# Substitutions in a nanobody modelled against ribonuclease P protein

The target is the ribonuclease P protein component from Mobiluncus.

Target sequence: MLAKANRLTRAQDFRQAMREGCHAHCHNMVFHQYLGNGSEPARIGFVVAKRFVKHATGRNLVKRRLRHLVRDRITEFPAGSLNVFYAKAGIAEVDYPQLENQIQILLRKMAHKQHGDRDFVSPSRSC

Starting nanobody, numbered sequentially along the chain: DVQLVESGGGLVQPGGSLRLSCAASESGARLYTVAWYRQGPGEQRELVAVILKSGDADYADSVKGRFTISRDNAKNMVYLLMSNLRPEDTAVYYCNRSPNAPWGQGTQVTVSS

The two are predicted to dock like this:
């Protein structure tokens, strides 16, 4: 179970991560991350749209699997960051080892983008 | 916030090797994601390599195949092994936990014949 302090729950925080953060793509997910400057715990949220997973029980299962995988990697999310995993087509058919591999790829790509694409002299408006 | 301390720089001939080290200035401060950067004379600071706590790593294209980033989580250390060094690798090298975190003093690497 993902700790309460690590849960992204506010709509404004989801919007901030997706509108103002960087993003990275994998086959069945998009990962959004907004870096903050604070020391509070990273917050992680999940979006599984009805158009990709028809039934609520299926959407809840996908979210539970993602929460479990993210919990095991919580130290890889920067302090103060707002994080959203947006599930895409085919997510319900991905087995657990492939889902884990996609999360690992997304975290690596995001670290590269955040450390490589930032303007160190002035604020960057995009990744 | 914990400052990181770079070491291991020096003067080396082209084709040579160096290993840089990155440590937290305080014991007990755990390193998670760490990146190495460099800044050459008159240039902007650029990413060299990044490593996640899992050991998963990625590199700038200019150093792929020549540099290896690694970590020892038990010692709370991150390293950059630089091989087949070239004059264009001359720079001050920095490690940092985040692009928004305070920068250390860096360590000078000079590649000259």
């Amino acid at each position: 179970m993902l700790a309460k302090a690590n849960r992204l729950t506010r709509a404004q925080d989801f919007r901030q991560a997706m509108r103002e953060g960087c993003h990275a793509h994998c086959h069945n997910m998009v990962f959004h991350q907004y870096l903050g400057n604070g020391s509070e715990p990273a917050r992680i949220g999940f979006v599984v749209a009805k158009r990709f997973v028809k039934h609520a029980t299926g959407r809840n299962l996908v979210k539970r699997r993602l929460r479990h995988l993210v919990r095991d990697r919580i130290t890889e999310f920067p302090a103060g960051s707002l994080n959203v995993f947006y599930a895409k087509a085919g997510i319900a058919e991905v087995d657990y080892p492939q889902l884990e591999n996609q999360i690992q790829i997304l975290l690596r790509k995001m670290a590269h983008k955040q450390h490589g694409d930032r303007d160190f002299v002035s604020p960057s408006r995009s990744c | 916030d914990v400052q990181l301390v770079e070491s291991g720089g020096g003067l080396v001939q082209p084709g040579g090797s160096l290993r840089l080290s990155c440590a937290a200035s305080e014991s007990g401060a755990r390193l998670y994601t760490v990146a190495w950067y460099r800044q050459g004379p008159g240039e902007q600071r650029e990413l060299v390599a990044v490593i996640l706590k899992s050991g998963d790593a990625d590199y700038a294209d200019s150093v792929k195949g020549r540099f290896t980033i690694s970590r020892d989580n038990a010692k709370n250390m991150v390293y950059l092994l630089m091989s087949n060094l070239r004059p264009e690798d001359t720079a001050v090298y920095y490690c940092n936990r985040s692009p928004n975190a305070p920068w250390g003093q860096g360590t000078q690497v000079t590649v000259s014949s």

All structures here are computed, and every gain, loss or tie in binding is a prediction rather than a measurement.

## D to S at position 56, A to W at position 57

In the binder's CDR2, D56 packs against target R108 and forms a salt bridge with it, while A57 only grazes it. Checked in silico, the pair looks like a downgrade, so the starting design remains the incumbent.

Neither new residue makes much contact with R108, although binder D58 picks up a salt bridge to it. Binder V50 also loses its packing on target A111 and H115. Reduced packing may explain the decline.

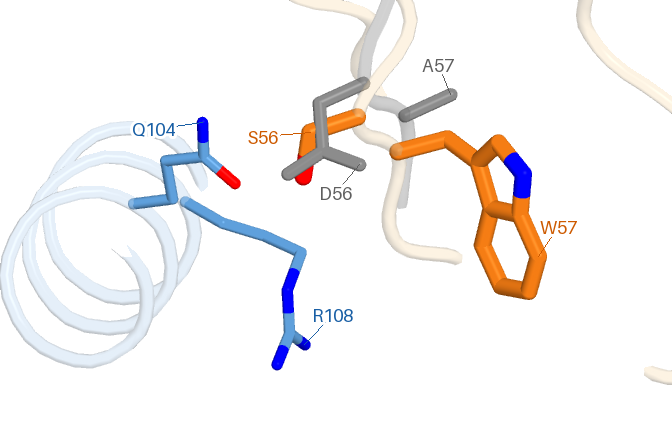
Positions 56 (D to S) and 57 (A to W) near target Q104 and R108, with old side chains gray, new ones orange and target residues blue. The close-ups each come from a single predicted structure, whose polar contacts are dashed; a bond that most other predictions lack is treated as absent in the text.

## Y to N at position 32

Binder Y32, in CDR1, rests against target T75. The variant's interface is predicted to bind better, and it becomes the incumbent.

The smaller N32 still packs on T75, so the contacts do not explain the gain.

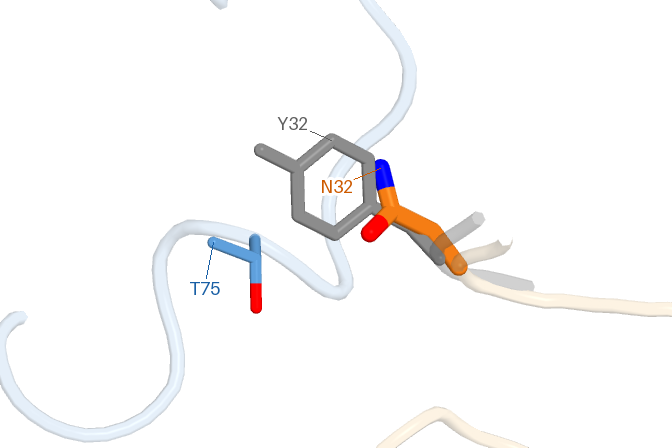
Y to N at position 32, beside target T75.

## T to I at position 33, S to A at position 98

Binder T33 in CDR1 packs against target H115, which S98 in CDR3 only brushes. The modelled variant probably binds much less strongly and is dropped.

I33 contacts target A111 as well as H115, while A98 stays marginal. A larger side chain without a hydroxyl may suit the histidine poorly, but neither substitution is tested alone.

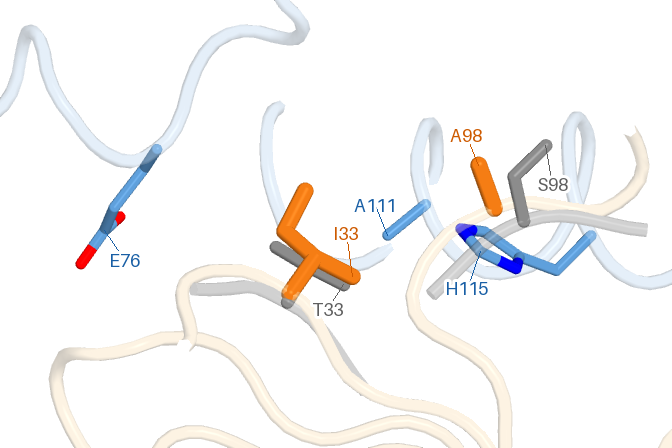
Positions 33 (T to I) and 98 (S to A), with target E76, A111 and H115.

## V to T at position 50, S to Y at position 54

In the binder's CDR2, V50 lies against target A111, H112 and H115, and S54 hydrogen-bonds to target E76 through both backbone and side chain. The variant is predicted to rank far below the incumbent.

No reliable binding arrangement emerges. Threonine adds polarity to a packed surface, and tyrosine may be too large to keep serine's bonds.

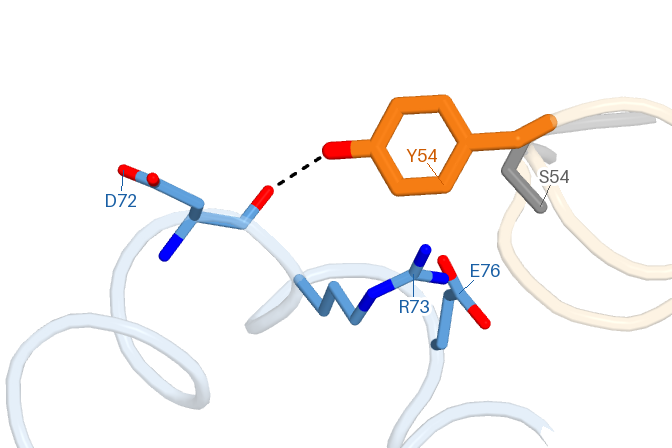
S to Y at position 54, near target D72, R73 and E76.

## A to M at position 35, P to Q at position 99

Binder A35 in CDR1 and P99 in CDR3 both pack against target H115. Against the incumbent, the variant loses heavily on predicted affinity.

The model cannot place this binder with confidence. Methionine may crowd the histidine, or polar glutamine may replace proline's nonpolar surface poorly.

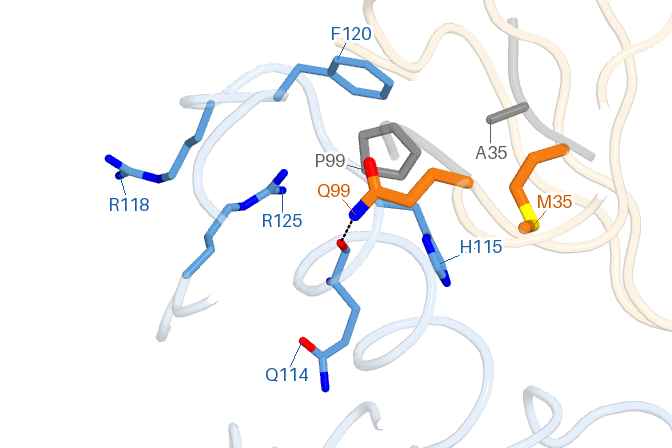
Positions 35 (A to M) and 99 (P to Q), with target Q114, H115, R118, F120 and R125.

## T to S at position 33, K to Y at position 53

Binder T33 packs on target H115, while K53 in CDR2 has little contact with target T75 and E76. Here the substitutions raise predicted binding, and both are carried forward.

S33 hydrogen-bonds to H115, and the binder's framework Y37 gains a bond to that residue's backbone. Y53 packs on T75 and makes a backbone hydrogen bond to E76. Shedding a methyl group may let the hydroxyl at 33 reach the histidine, while the ring at 53 adds contact surface. Either could contribute.

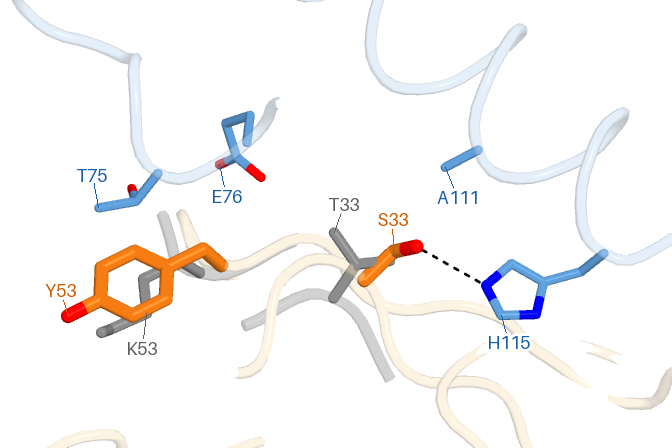
Positions 33 (T to S) and 53 (K to Y), with target T75, E76, A111 and H115.

## L to E at position 31, L to F at position 52

Binder L31 in CDR1 has no stable target contact, whereas L52 in CDR2 nestles among target E76, L107, R108 and A111. In silico, the pair looks like a major downgrade and is discarded.

No dependable complex results. Phenylalanine may not fit leucine's site, though the new charge at 31 could also matter.

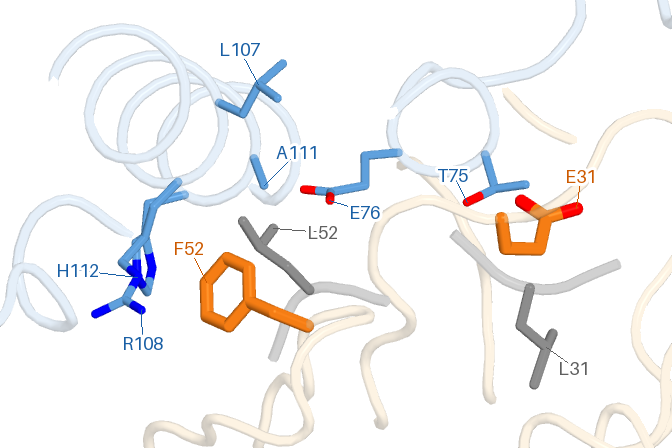
Positions 31 (L to E) and 52 (L to F), with target T75, E76, L107, R108, A111 and H112.

## L to F at position 52, Y to L at position 53

Binder L52 occupies that same site, and Y53 packs on target T75 with a backbone bond to E76. This interface is expected to bind far worse than the incumbent's.

Placement is again uncertain. The shared F52 strengthens the suspicion of crowding, although removing the ring at 53 may add to the loss.

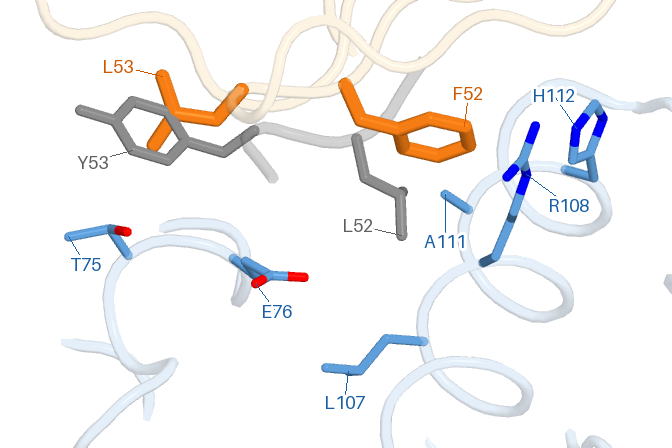
Positions 52 (L to F) and 53 (Y to L), with target T75, E76, L107, R108, A111 and H112.

## L to I at position 52, R to K at position 97

Binder L52 touches target E76, L107, R108 and A111, while R97 in CDR3 only skims target H115. The modelled variant probably binds more strongly and takes over as incumbent.

I52 keeps all those contacts except A111, and K97 stays peripheral. Binder Y53 now packs on E76, and binder S54 and D56 hydrogen-bond to target Q104, while D56 gives up its salt bridge to R108. A small resettling of CDR2 may underlie the gain, which cannot be assigned to either substitution.

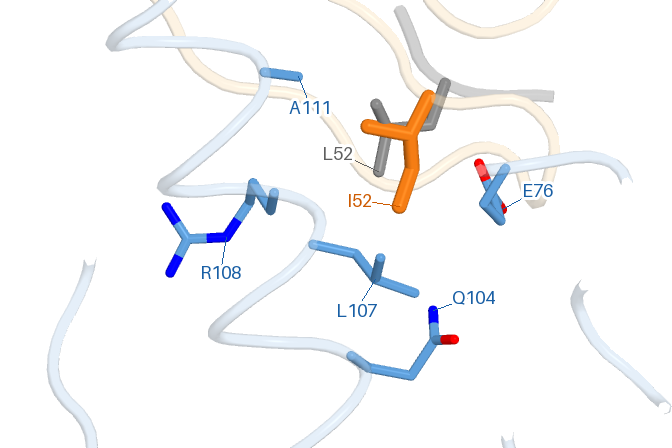
L to I at position 52, with target E76, Q104, L107, R108 and A111.

## S to T at position 54, D to S at position 58

Binder S54 hydrogen-bonds to target E76 and Q104. Binder D58, also in CDR2, packs on target R108 and H112, with a salt bridge to the first and a hydrogen bond to the second. The variant's predicted rank is far below the incumbent's.

The binder shifts, leaving T54 without stable contact. S58 bonds to target H112 and D117 but has no charge to pair with R108. Losing two polar anchors plausibly outweighs the new contacts.

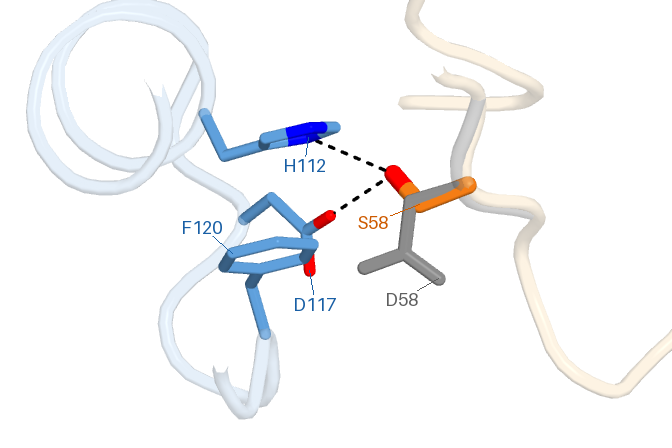
D to S at position 58, with target H112, D117 and F120 and the old binder overlaid on the new pose.

## A to D at position 35, D to M at position 58

Binder A35 sits against target H115, and D58 engages target R108 and H112. The variant loses to the incumbent by a wide margin on computed affinity.

The binder docks differently. D35 now pairs with R108 and H112, while M58 lies along target F120 through P123. The relocated carboxylate may draw the binder out of its earlier alignment.

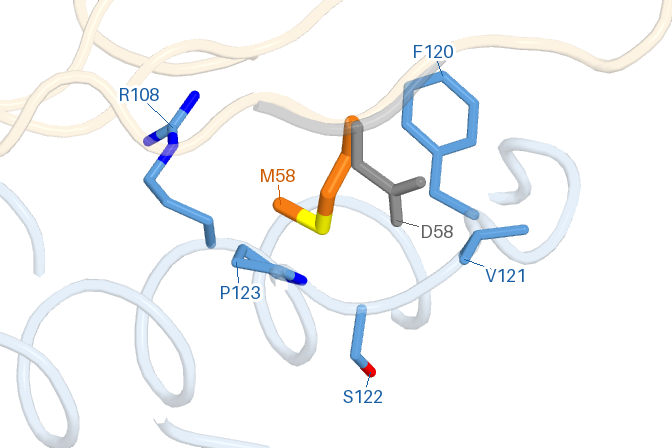
D to M at position 58, with target R108 and F120 through P123 and the old binder overlaid on the new pose.

## Y to P at position 53, Y to F at position 59

Binder Y53 covers target T75 and E76 and makes a backbone bond to E76, while Y59 hardly reaches target H112. Here predicted binding falls sharply, and the incumbent stands.

P53 retains only packing on E76, and F59 stays marginal. Binder I52 and S54 lose their E76 contacts, although binder D56 regains its salt bridge to target R108. Proline lacks a backbone NH and restricts loop shape, making it the likelier cause.

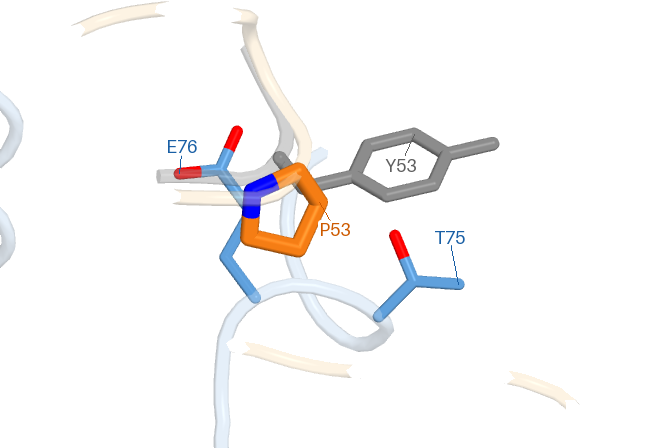
Y to P at position 53, beside target T75 and E76.

## N to R at position 32, S to F at position 33

Binder N32 now bonds to the backbone of target T75 and packs on E76, and S33 bonds to target H115. Checked computationally, the pair looks like a severe downgrade and is set aside.

The model settles on no clear orientation. Phenylalanine removes the hydroxyl facing H115 and may crowd it, while arginine's share is unknown.

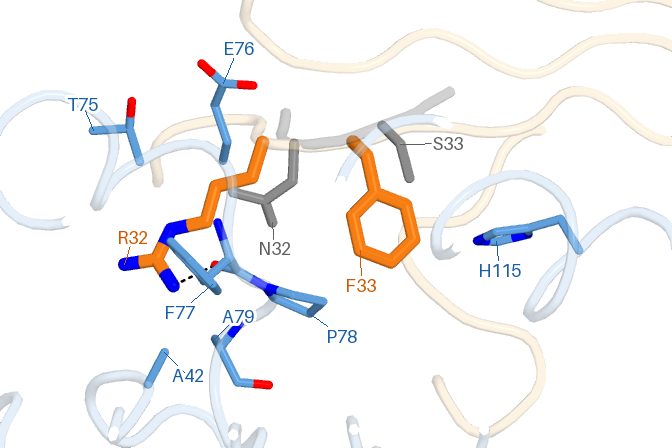
Positions 32 (N to R) and 33 (S to F), with target A42, T75 through A79 and H115.

## S to I at position 33, I to E at position 52

Binder S33 hydrogen-bonds to target H115, and I52 packs on target E76, L107 and R108. The variant's interface is predicted to bind worse, so it is not kept.

The binder moves to another patch, where I33 contacts target R64 and R65 and E52 forms a salt bridge with R64. At the earlier site, glutamate would probably be unwelcome beside acidic E76 and nonpolar L107, and isoleucine could not bond to H115.

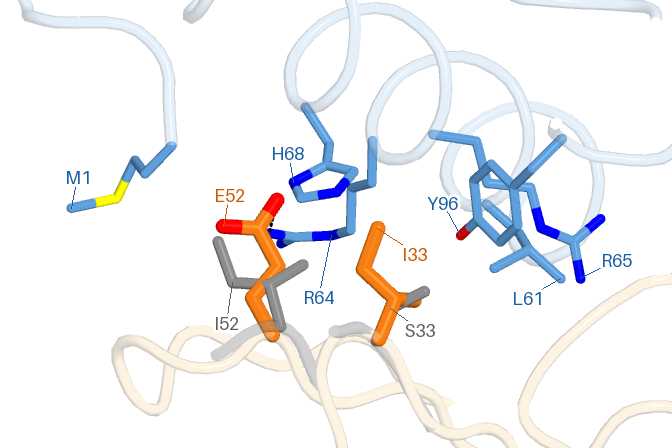
Positions 33 (S to I) and 52 (I to E), with target M1, L61, R64, R65, H68 and Y96 and the old binder overlaid on the new pose.

## S to N at position 98

Binder S98 makes only slight contact with target H115. The modelled variant probably binds about as strongly, and the incumbent is retained.

N98 is equally peripheral, which fits the tie. New packing of binder L47 on target G116 brings no evident benefit.

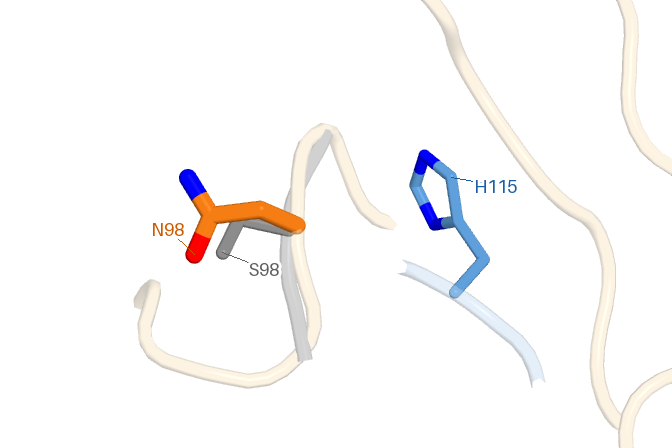
S to N at position 98, near target H115.

## S to T at position 33, I to F at position 52

Binder S33 bonds to target H115, and I52 sits among target E76, L107 and R108. The variant is expected to rank well below the incumbent.

No trustworthy complex is obtained. Earlier incumbents accommodate T33, so suspicion falls mainly on F52.

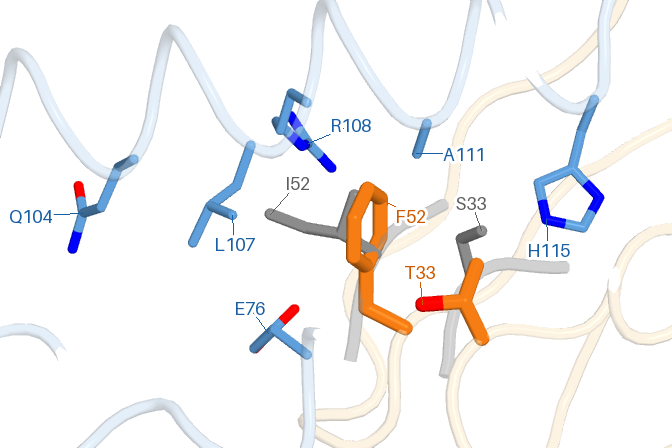
Positions 33 (S to T) and 52 (I to F), with target E76, Q104, L107, R108, A111 and H115.

## I to F at position 52, D to E at position 56

Binder I52 holds the same site, while D56 bonds to target Q104 and packs on R108. Against the incumbent, the variant loses badly on predicted affinity.

The binder again has no reliable placement. E56 preserves the charge, and F52 has given this result with every partner substitution, suggesting that the ring does not fit.

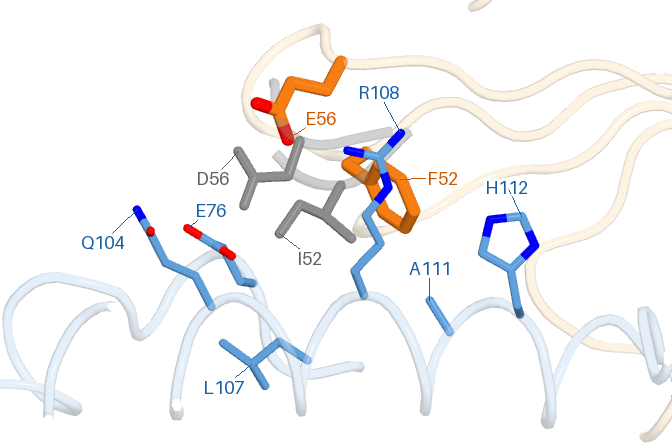
Positions 52 (I to F) and 56 (D to E), with target E76, Q104, L107, R108, A111 and H112.

## N to Y at position 32, I to L at position 52, D to L at position 56, P to I at position 99

Binder N32 contacts target T75 and E76, and I52 touches target E76, L107 and R108. Binder D56 meets target Q104 and R108, and P99 packs on target Q114 and H115. Here the substitutions together raise predicted binding, giving a new incumbent.

Y32 spreads across target T75, F77, P78 and A79 and bonds to the A79 backbone, well beyond its reach in the starting design. L52 recovers target A111, and L56 packs on R108 without a charge. I99 packs on target H115 and G116 and makes a backbone-to-backbone bond with Q114, plausibly through the NH that proline lacks. Binder S33 adds a backbone bond to H115. Broader packing and backbone pairing probably help, but no substitution is isolated.

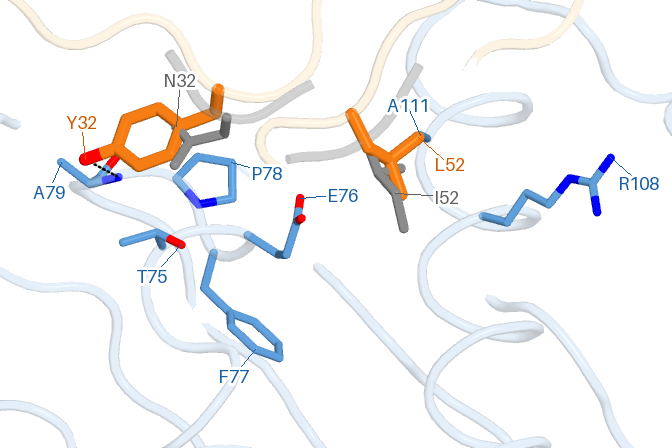
Positions 32 (N to Y) and 52 (I to L), with target T75 through A79, R108 and A111.

## V to P at position 34, D to F at position 58

Binder V34 in CDR1 scarcely contacts target H115. Binder D58 forms a salt bridge with target R108, bonds to H112 and packs on H112 and F120. In silico, the pair looks like a steep downgrade and is not adopted.

No convincing arrangement is found. Phenylalanine cannot supply aspartate's polar interactions, and proline may distort the binder's backbone.

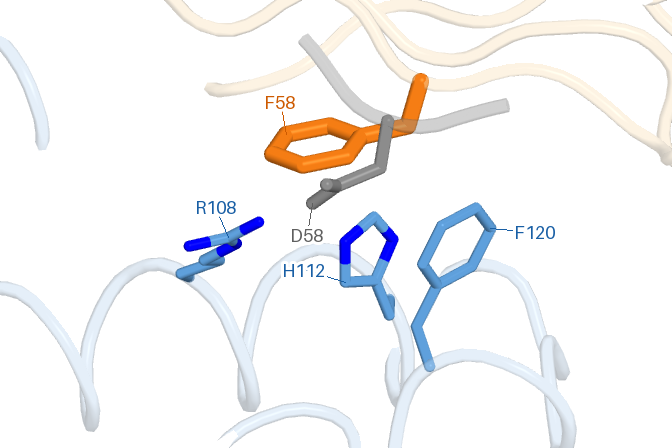
D to F at position 58, with target R108, H112 and F120.

## The final design and what the target favors

The best design comes from the step with four substitutions. Its modelled interface is confident, and it is predicted to bind far better than the start, from which it differs at S33, Y53, L56, K97 and I99.

Final sequence: DVQLVESGGGLVQPGGSLRLSCAASESGARLYSVAWYRQGPGEQRELVAVILYSGLADYADSVKGRFTISRDNAKNMVYLLMSNLRPEDTAVYYCNKSINAPWGQGTQVTVSS

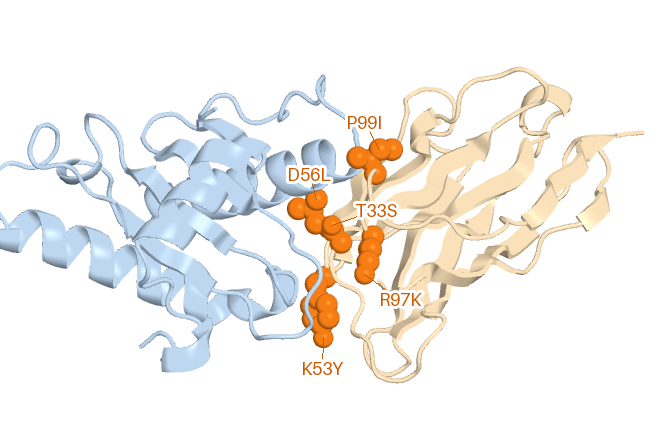
The final complex, with the target pale blue, the binder pale orange and side chains that differ from the start as orange spheres.

Most substitutions were tested in combination, so these preferences are inferences. Around target H115, the predictions favor a small hydroxyl at binder position 33, alanine at 35, a hydrogen-bonding tyrosine at 37 and a nonpolar residue at 99, with isoleucine also pairing with the Q114 backbone.

Along the target helix bearing L107, R108, A111 and H112, they favor valine at binder position 50, leucine or isoleucine at 52, and aspartate at 58 to bridge R108 and H112. Position 56 can do without a charge, with leucine packing on R108 instead.

At target T75 through A79, they favor binder Y53 and S54, which both bond to E76. Position 32 depends on context: asparagine is preferred in the starting background, while tyrosine covers the target loop in the final one.

The predictions argue against phenylalanine or glutamate at binder position 52, larger residues at 33, 35 or 54, proline at 53 and loss of the carboxylate at 58.